The target was an LXG domain-containing protein from Chloroflexota, or possibly one domain of it. Its site was a helical surface on which hydrophobic side chains lay among charged and polar ones.

Target sequence: MVEKVEGFYEKIVGDTGTLRNLLSKIPGLSGYMERGRRREADQLLRDTITGRLEQVRLSYSTAFQAVSRDIFLAMDYAEQMGRADNLLMGLIGKIKDAPVGYAGFFSAIDVDAEDLARLYSFDEQMLNHSDQIGAEVDALNKAVADGGDLGQALTALTTSLLDANETFNSRQEVLNGIK

Starting design, a 77-residue minibinder: QSYREQWREIKPVLREIRDSGIELDRNDPEVREIIYLVRRQLQLLFRGSSGDFESDDRDDRFYEDAMRRLEELLRRR

Co-folded model of the target and the binder:
Amino acid sequence: MVEKVEGFYEKIVGDTGTLRNLLSKIPGLSGYMERGRRREADQLLRDTITGRLEQVRLSYSTAFQAVSRDIFLAMDYAEQMGRADNLLMGLIGKIKDAPVGYAGFFSAIDVDAEDLARLYSFDEQMLNHSDQIGAEVDALNKAVADGGDLGQALTALTTSLLDANETFNSRQEVLNGIK
Amino acid sequence: QSYREQWREIKPVLREIRDSGIELDRNDPEVREIIYLVRRQLQLLFRGSSGDFESDDRDDRFYEDAMRRLEELLRRR
Repeated sequence: MVEKVEGFYEKIVGDTGTLRNLLSKIPGLSGYMERGRRREADQLLRDTITGRLEQVRLSYSTAFQAVSRDIFLAMDYAEQMGRADNLLMGLIGKIKDAPVGYAGFFSAIDVDAEDLARLYSFDEQMLNHSDQIGAEVDALNKAVADGGDLGQALTALTTSLLDANETFNSRQEVLNGIK
Repeated sequence: QSYREQWREIKPVLREIRDSGIELDRNDPEVREIIYLVRRQLQLLFRGSSGDFESDDRDDRFYEDAMRRLEELLRRR
């Protein structure tokens, strides 16, 4: 039983170091994975990512409020800040509202191990994106406080938001291609 | 006229004010009103959807008031 579960983890296609890193970052995820509760593991991962991104958006609001108090900073950066907020809000909404393929999948045959490993790779990439976006919002807030380069901070943030949106779109394409 | 187009019209006037060296005294009620109106335009730009939505008549009046006051500030030197 324990050996069968451990063998399953070892048979997951892709980098076992990546899966181990993912499991270490999300409390409770390994328990779902060890019991073969793949739907609950995926939902926990998505909830973790959206929860982090929602906290990041609250922190971003602080930067926006600070910029809005200075009409000359607003003149320079308001449109970039609006674009970044739209991308962040859209990403959170897409992850939250994505059709749960597992609801329709519950009545279908099992996803094969290779496709499941590809989905976990995308999920790990999304977690890394959420950490990177969080760090870039922190850097933006520091630049606002310290008079740093807001343009560079916003460009970095926007790039990471676009990359995260692309990763999510790629994940949904793999999921839609499974039957 | 979209809210984004209104903001694009405000920006060059703000740039000219900054470049002219005019000091914005936060204790001056006229400066406070200008700051309020400009921040209002920012909030319209960031509201939910993109700033591409057509402005309504009320928001146009606030936009026109903001532009008038900014231009008057430039005339003061």

The binder met the site with its first two helices and the loop between them, and each candidate was made by mutating the current lead. All structures and effects were computed by a structure prediction model, and nothing was measured in a laboratory.

## Candidate 1

Binder arginine 15, lying against target Met75, was mutated to glutamine, and glycine 48, grazing target Asn86 and Met89, to serine. The modelled interface improved, making this the current lead. Gln15 kept the Met75 contact, Ser48 had no steady partner, and binder Arg39 gained contact with target Arg69. These contacts did not clearly explain the gain.

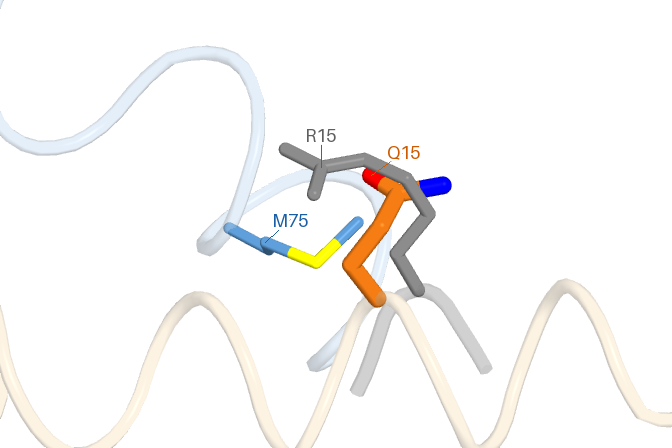
Arginine 15 to glutamine beside Met75, with the old side chain gray, the new one orange and target residues blue. Only one of the repeated predictions is pictured each time, with dashes for its possible hydrogen bonds; the text follows the consensus of the predictions, so the two can differ.

## Candidate 2

Loop arginine 26, hydrogen-bonded to the backbone of target Arg69, became tryptophan. Phenylalanine 46, nestled among target Tyr60, Phe64, Met81, Gly82 and Asp85, became leucine. Predicted affinity was lower, and the lead stood. Trp26 made no lasting contact and Leu46 reached only Phe64, suggesting that a smaller side chain underfilled this patch, although either mutation could have contributed.

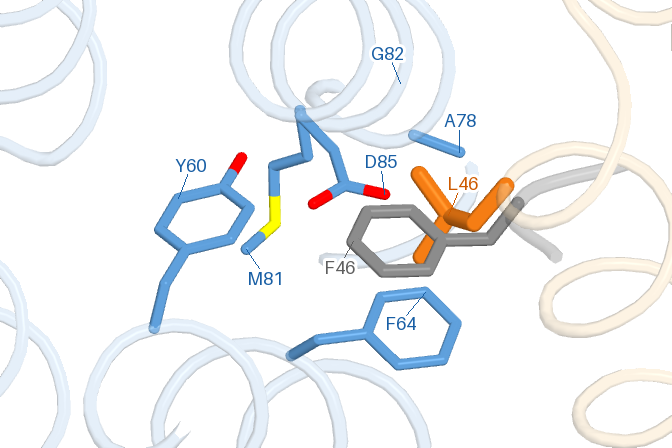
Phenylalanine 46 to leucine among target Tyr60, Phe64, Met81, Gly82 and Asp85.

## Candidate 3

Lysine 11, salt-bridged to target Glu79, was changed to glutamine, and arginine 39, which hydrogen-bonded to target Ser68 and lay against Arg69, to glutamate. The pair was expected to hurt and was dropped. Gln11 traded the salt bridge for packing and a backbone hydrogen bond with target Met75, while Glu39 only brushed its neighbours. Placing an opposite charge near Arg69 apparently did not repay these losses.

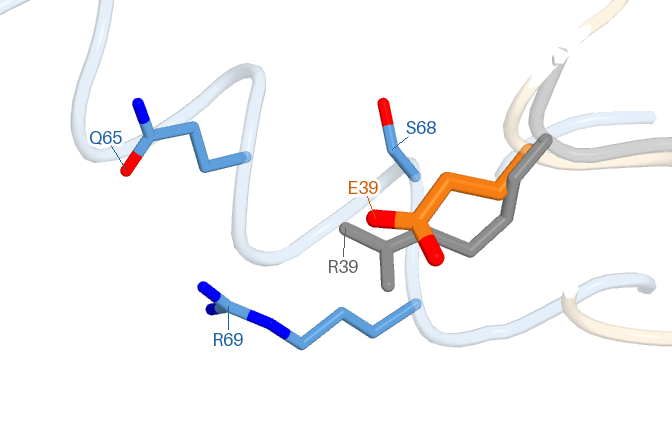
Arginine 39 to glutamate near target Gln65, Ser68 and Arg69.

## Candidate 4

Lysine 11, the partner of target Glu79, became glutamate. Arginine 18, which covered target Phe72 and Met75 and paired with Asp76, became asparagine. Predicted binding was greatly reduced, and both were discarded. The binder could not be placed reliably, plausibly because the salt bridges were removed and an acid now faced an acid.

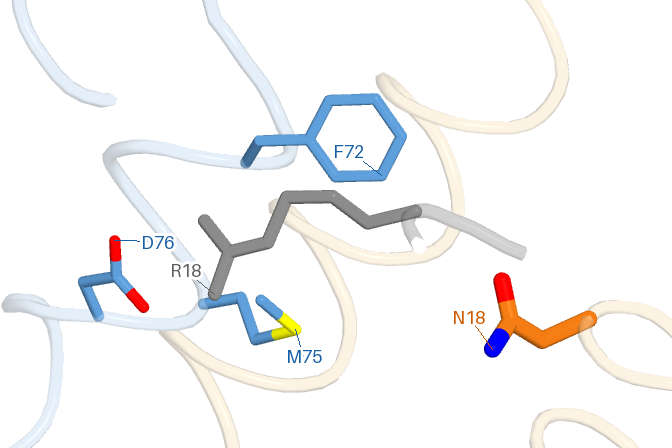
Arginine 18 to asparagine, laid onto the earlier pose beside target Phe72, Met75 and Asp76.

## Candidate 5

Arginine 8, salt-bridged to target Glu79, and leucine 14, resting on target Met75, were each mutated to serine. The modelled interface deteriorated sharply, leaving the lead in place. No dependable pose emerged; serine could presumably supply neither the charge nor the hydrophobic cover.

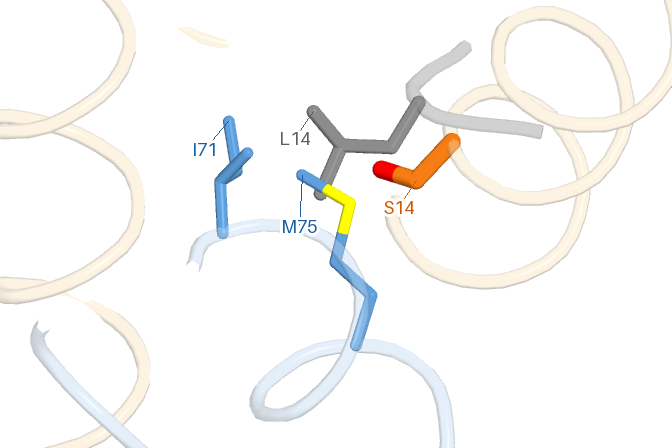
Leucine 14 to serine near target Ile71 and Met75.

## Candidate 6

Arginine 4, at the fringe of target Glu79, became glutamine, and loop leucine 24, against target Ile71 and Phe72, became valine. This was a poorer predicted binder and was set aside. Neither new residue held a contact, and valine was probably too short to reach the hydrophobic pair.

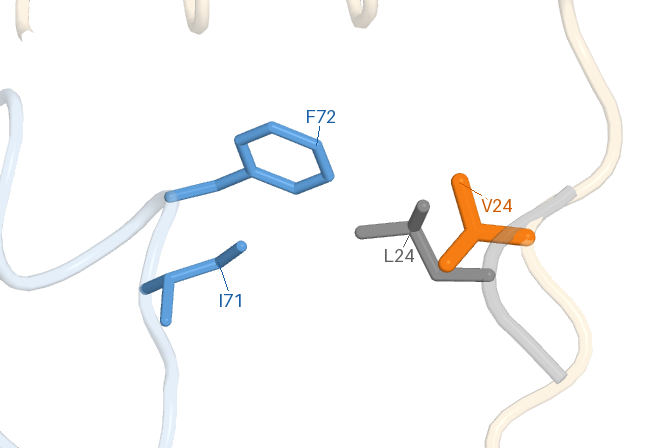
Leucine 24 to valine beside target Ile71 and Phe72.

## Candidate 7

Leucine 14, on target Met75, was mutated to valine, and arginine 39, on target Ser68 and Arg69, to asparagine. Predicted binding was reduced, so neither was kept. Val14 touched target Ile71 and Phe72 as well as Met75, while Asn39 held Ser68 but lost Arg69. Binder Trp7 and Arg8 both lost target Glu79, suggesting an unfavourable shift of the first helix.

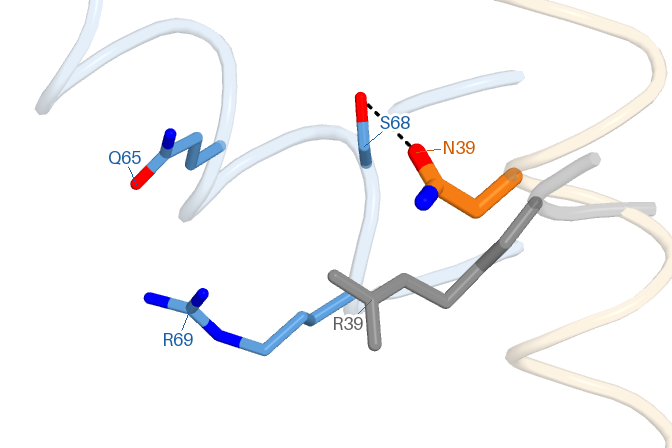
Arginine 39 to asparagine near target Gln65, Ser68 and Arg69.

## Candidate 8

Isoleucine 17, in contact with target Phe72, was mutated to phenylalanine. Predicted affinity fell, and isoleucine was retained. The new ring still met Phe72, so the contacts left the decline unexplained.

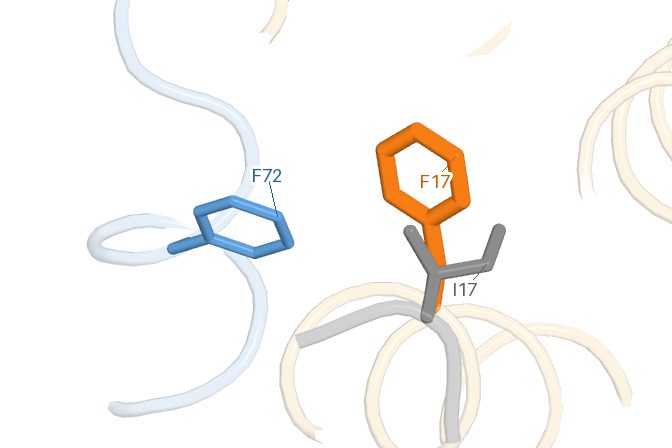
Isoleucine 17 to phenylalanine beside target Phe72.

## Candidate 9

Arginine 39, on target Ser68 and Arg69, became glutamate, while phenylalanine 46, in the patch around target Phe64, became methionine. The modelled interface deteriorated and the lead was unchanged. Glu39 touched Ser68 without hydrogen bonding, Met46 kept only Phe64 and Met81, and binder Leu24 lost target Ile71. Like leucine, methionine seemed unable to cover the patch as the ring had.

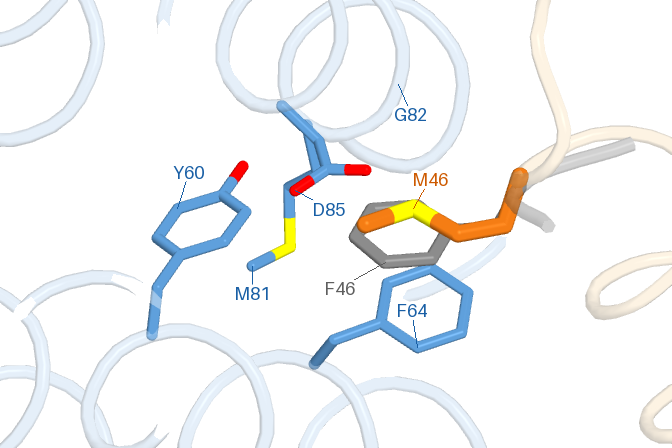
Phenylalanine 46 to methionine among target Tyr60, Phe64, Met81, Gly82 and Asp85.

## Candidate 10

Glutamine 43, which skimmed target Gln65, was mutated to tyrosine, and serine 50, without a steady partner, to asparagine. The result was a better predicted binder and became the current lead. Tyr43 lay against target Phe64 and hydrogen-bonded to Ser68, Asn50 reached target Gly82, and binder Leu45 gained target Ala78. Both mutations put underused positions to work, and either may have driven the gain.

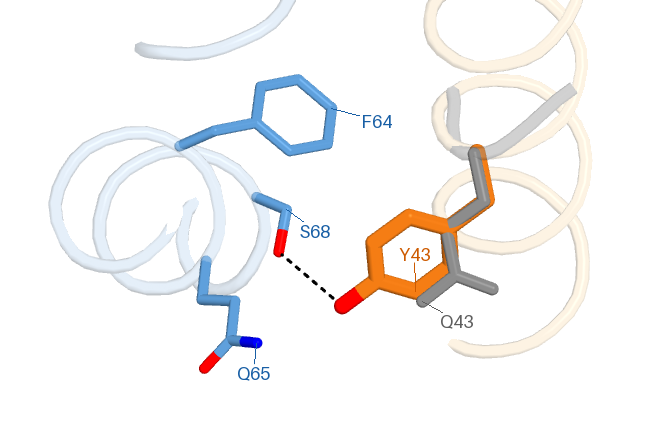
Glutamine 43 to tyrosine near target Phe64, Gln65 and Ser68.

## Candidate 11

Leucine 42, against target Ser68 and Ala74, was changed to alanine. Predicted affinity was higher, and the mutation was carried forward. Ala42 made only glancing contacts, but binder Trp7 gained target Ala74. Removing bulk may have let the helices settle together more comfortably.

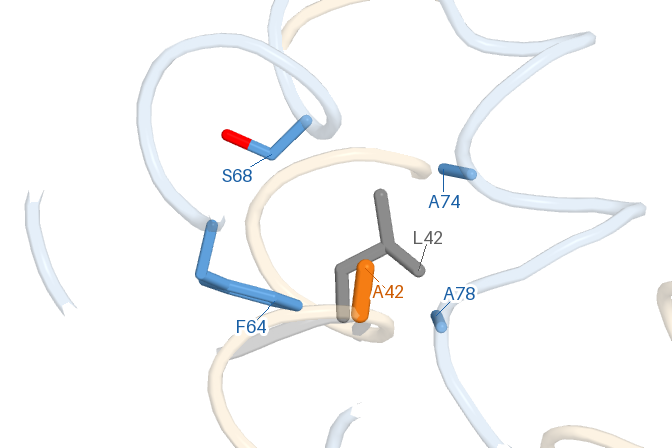
Leucine 42 to alanine facing target Phe64, Ser68, Ala74 and Ala78.

## Candidate 12

Alanine 42, lightly touching target Phe64, Ala74 and Ala78, became glutamate, and leucine 45, on target Ala78 and Glu79, became phenylalanine. Predicted binding dropped steeply, and both were rejected. The pose was uncertain; a buried charge, an oversized ring or both may have disrupted a close fit.

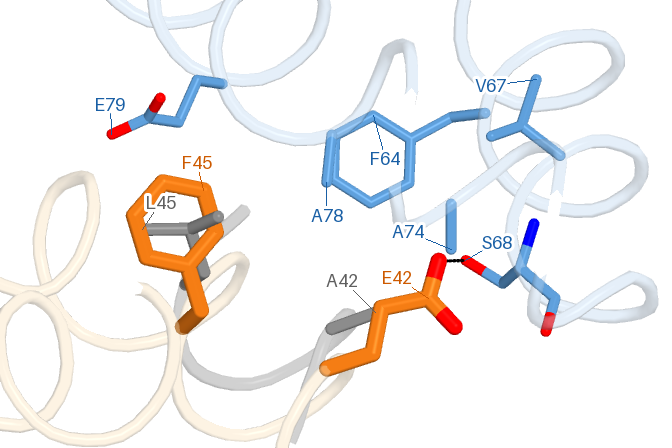
Alanine 42 to glutamate and leucine 45 to phenylalanine near target Phe64, Ala74, Ala78 and Glu79.

## Candidate 13

Lysine 11, contacting target Met75 and Glu79, was mutated to arginine, and leucine 14, also on Met75, to phenylalanine. Together they were expected to hurt badly, and the lead stayed. No reliable complex was modelled. Since the positive charge was preserved, crowding around Met75 was a plausible cause.

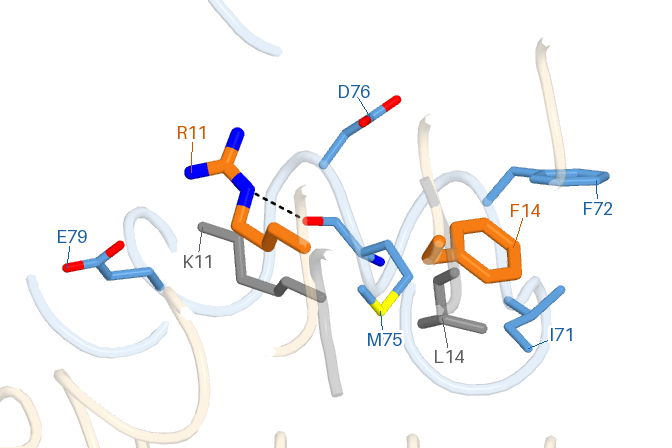
Leucine 14 to phenylalanine and lysine 11 to arginine near target Ile71, Phe72, Met75, Asp76 and Glu79.

## Candidate 14

Serine 49, at the edge of target Asn86 and Met89, became methionine. Predicted binding improved, giving a new lead. Met49 lay along target Glu79 and Gly82, and its backbone hydrogen-bonded to Asn86. Binder Asn50 gained hydrogen bonds to target Asp85 and Asn86, and binder Leu14 reached target Ile71, although Arg8 lost its salt bridge. The long nonpolar chain probably filled the space above Gly82 and anchored this end of the helix.

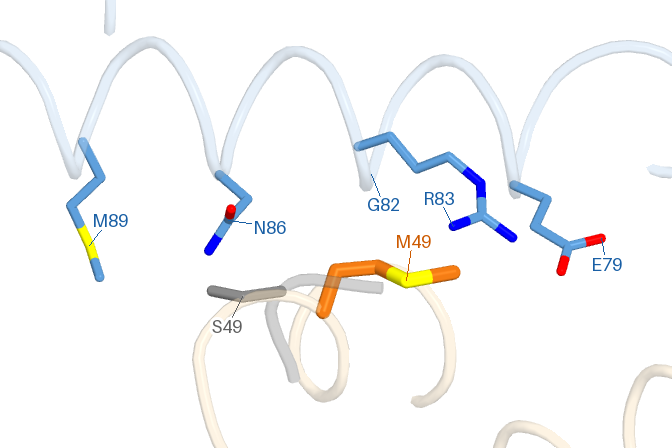
Serine 49 to methionine near target Glu79, Gly82, Arg83, Asn86 and Met89.

## Candidate 15

Arginine 18, spanning target Phe72, Met75 and Asp76, was mutated to leucine. The design was a far poorer predicted binder, so arginine stayed. As in the asparagine variant, no trustworthy pose remained, suggesting that the position needed both reach and a positive charge for Asp76.

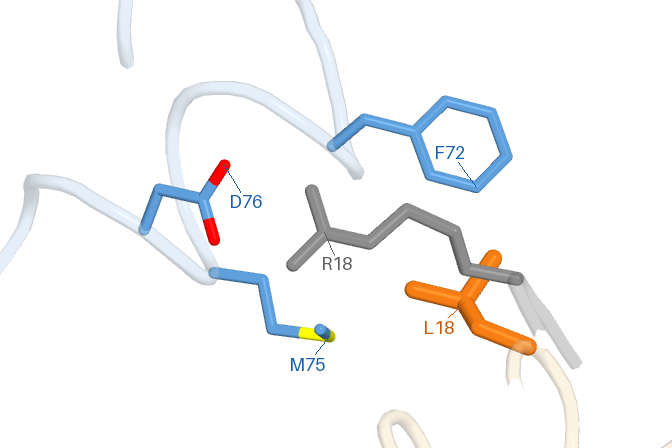
Arginine 18 to leucine beside target Phe72, Met75 and Asp76.

## Candidate 16

Tryptophan 7, over target Ala74 and Ala78, became leucine, and methionine 49, along target Glu79 and Gly82, became glutamine. Predicted affinity was much lower, and neither was adopted. The binder's placement became uncertain, perhaps because both mutations reduced nonpolar cover over small target residues.

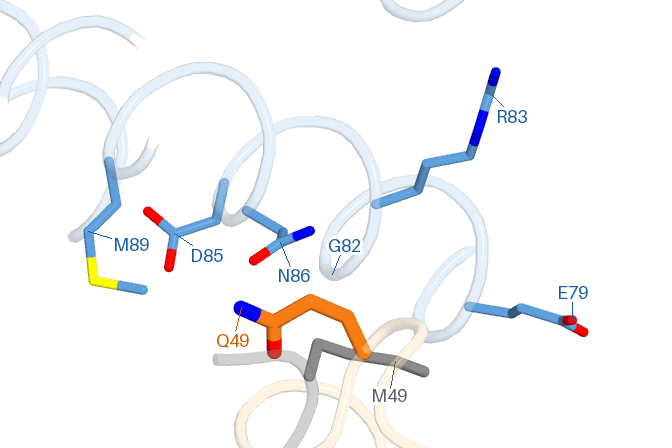
Methionine 49 to glutamine near target Glu79, Gly82 and Asn86.

## Candidate 17

Glutamine 15, on target Met75, was changed to phenylalanine, and asparagine 50, hydrogen-bonded to target Asp85 and Asn86, to glutamine. The modelled interface deteriorated severely, and the lead was retained. With no reliable pose, the cause was unclear, though a longer amide might have misaligned those hydrogen bonds.

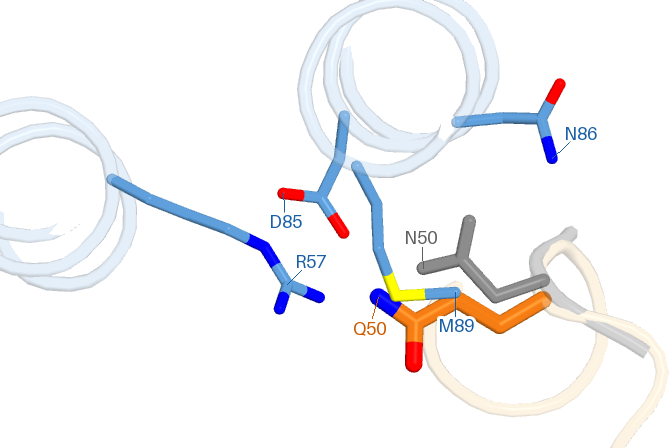
Asparagine 50 to glutamine, laid onto the earlier pose near target Asp85, Asn86 and Met89.

## Candidate 18

Glutamine 15, on target Met75, became leucine, and arginine 26, by then without a steady contact, became phenylalanine. Predicted binding was greatly reduced, and both were dropped. No convincing pose was found. Position 15 may have preferred a polar residue, but the loop mutation could also have been responsible.

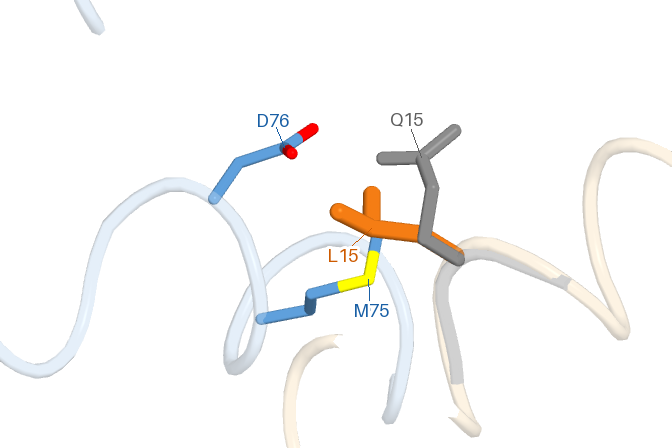
Glutamine 15 to leucine, laid onto the earlier pose beside target Met75 and Asp76.

## The resulting design

Candidate 14 was the best overall, a far better predicted binder than the start, with a confidently modelled interface. It carried the new residues Gln15, Ala42, Tyr43, Ser48, Met49 and Asn50.

Final sequence: QSYREQWREIKPVLQEIRDSGIELDRNDPEVREIIYLVRRQAYLLFRSMNGDFESDDRDDRFYEDAMRRLEELLRRR

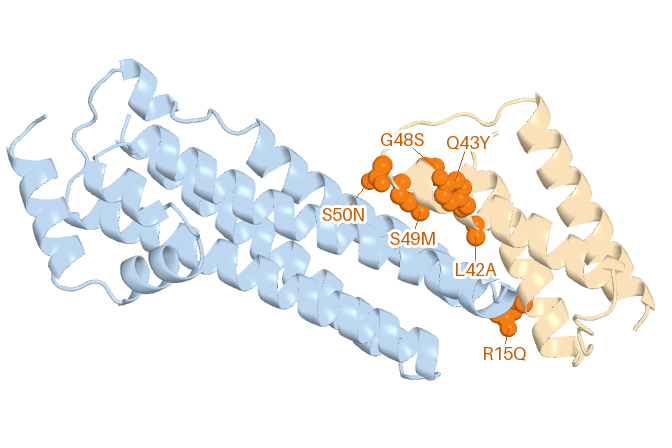
The final complex, with the target pale blue, the binder pale orange and side chains differing from the start as orange spheres.

The predictions favoured hydrophobic cover of target Ile71, Phe72 and Met75 by binder Leu14, Ile17, Leu24, Ile35 and Val38, with binder Arg18 and Lys11 pairing with target Asp76 and Glu79. They favoured aromatic Tyr43 and Phe46 against target Phe64, Trp7 and Leu45 over target Ala78, and a small residue at binder position 42. At the end of the second helix, they favoured nonpolar Met49 over target Gly82 and the short amide of Asn50 against target Asp85 and Asn86.

The clearest mutations to avoid, each tested alone, were leucine at binder position 18 and phenylalanine at 17. On the weaker evidence of paired mutations, the predictions also disfavoured replacing binder Lys11, Leu14, Arg39 or Phe46, shortening Leu24, and placing a hydrophobic residue at position 15 or an acid at 42.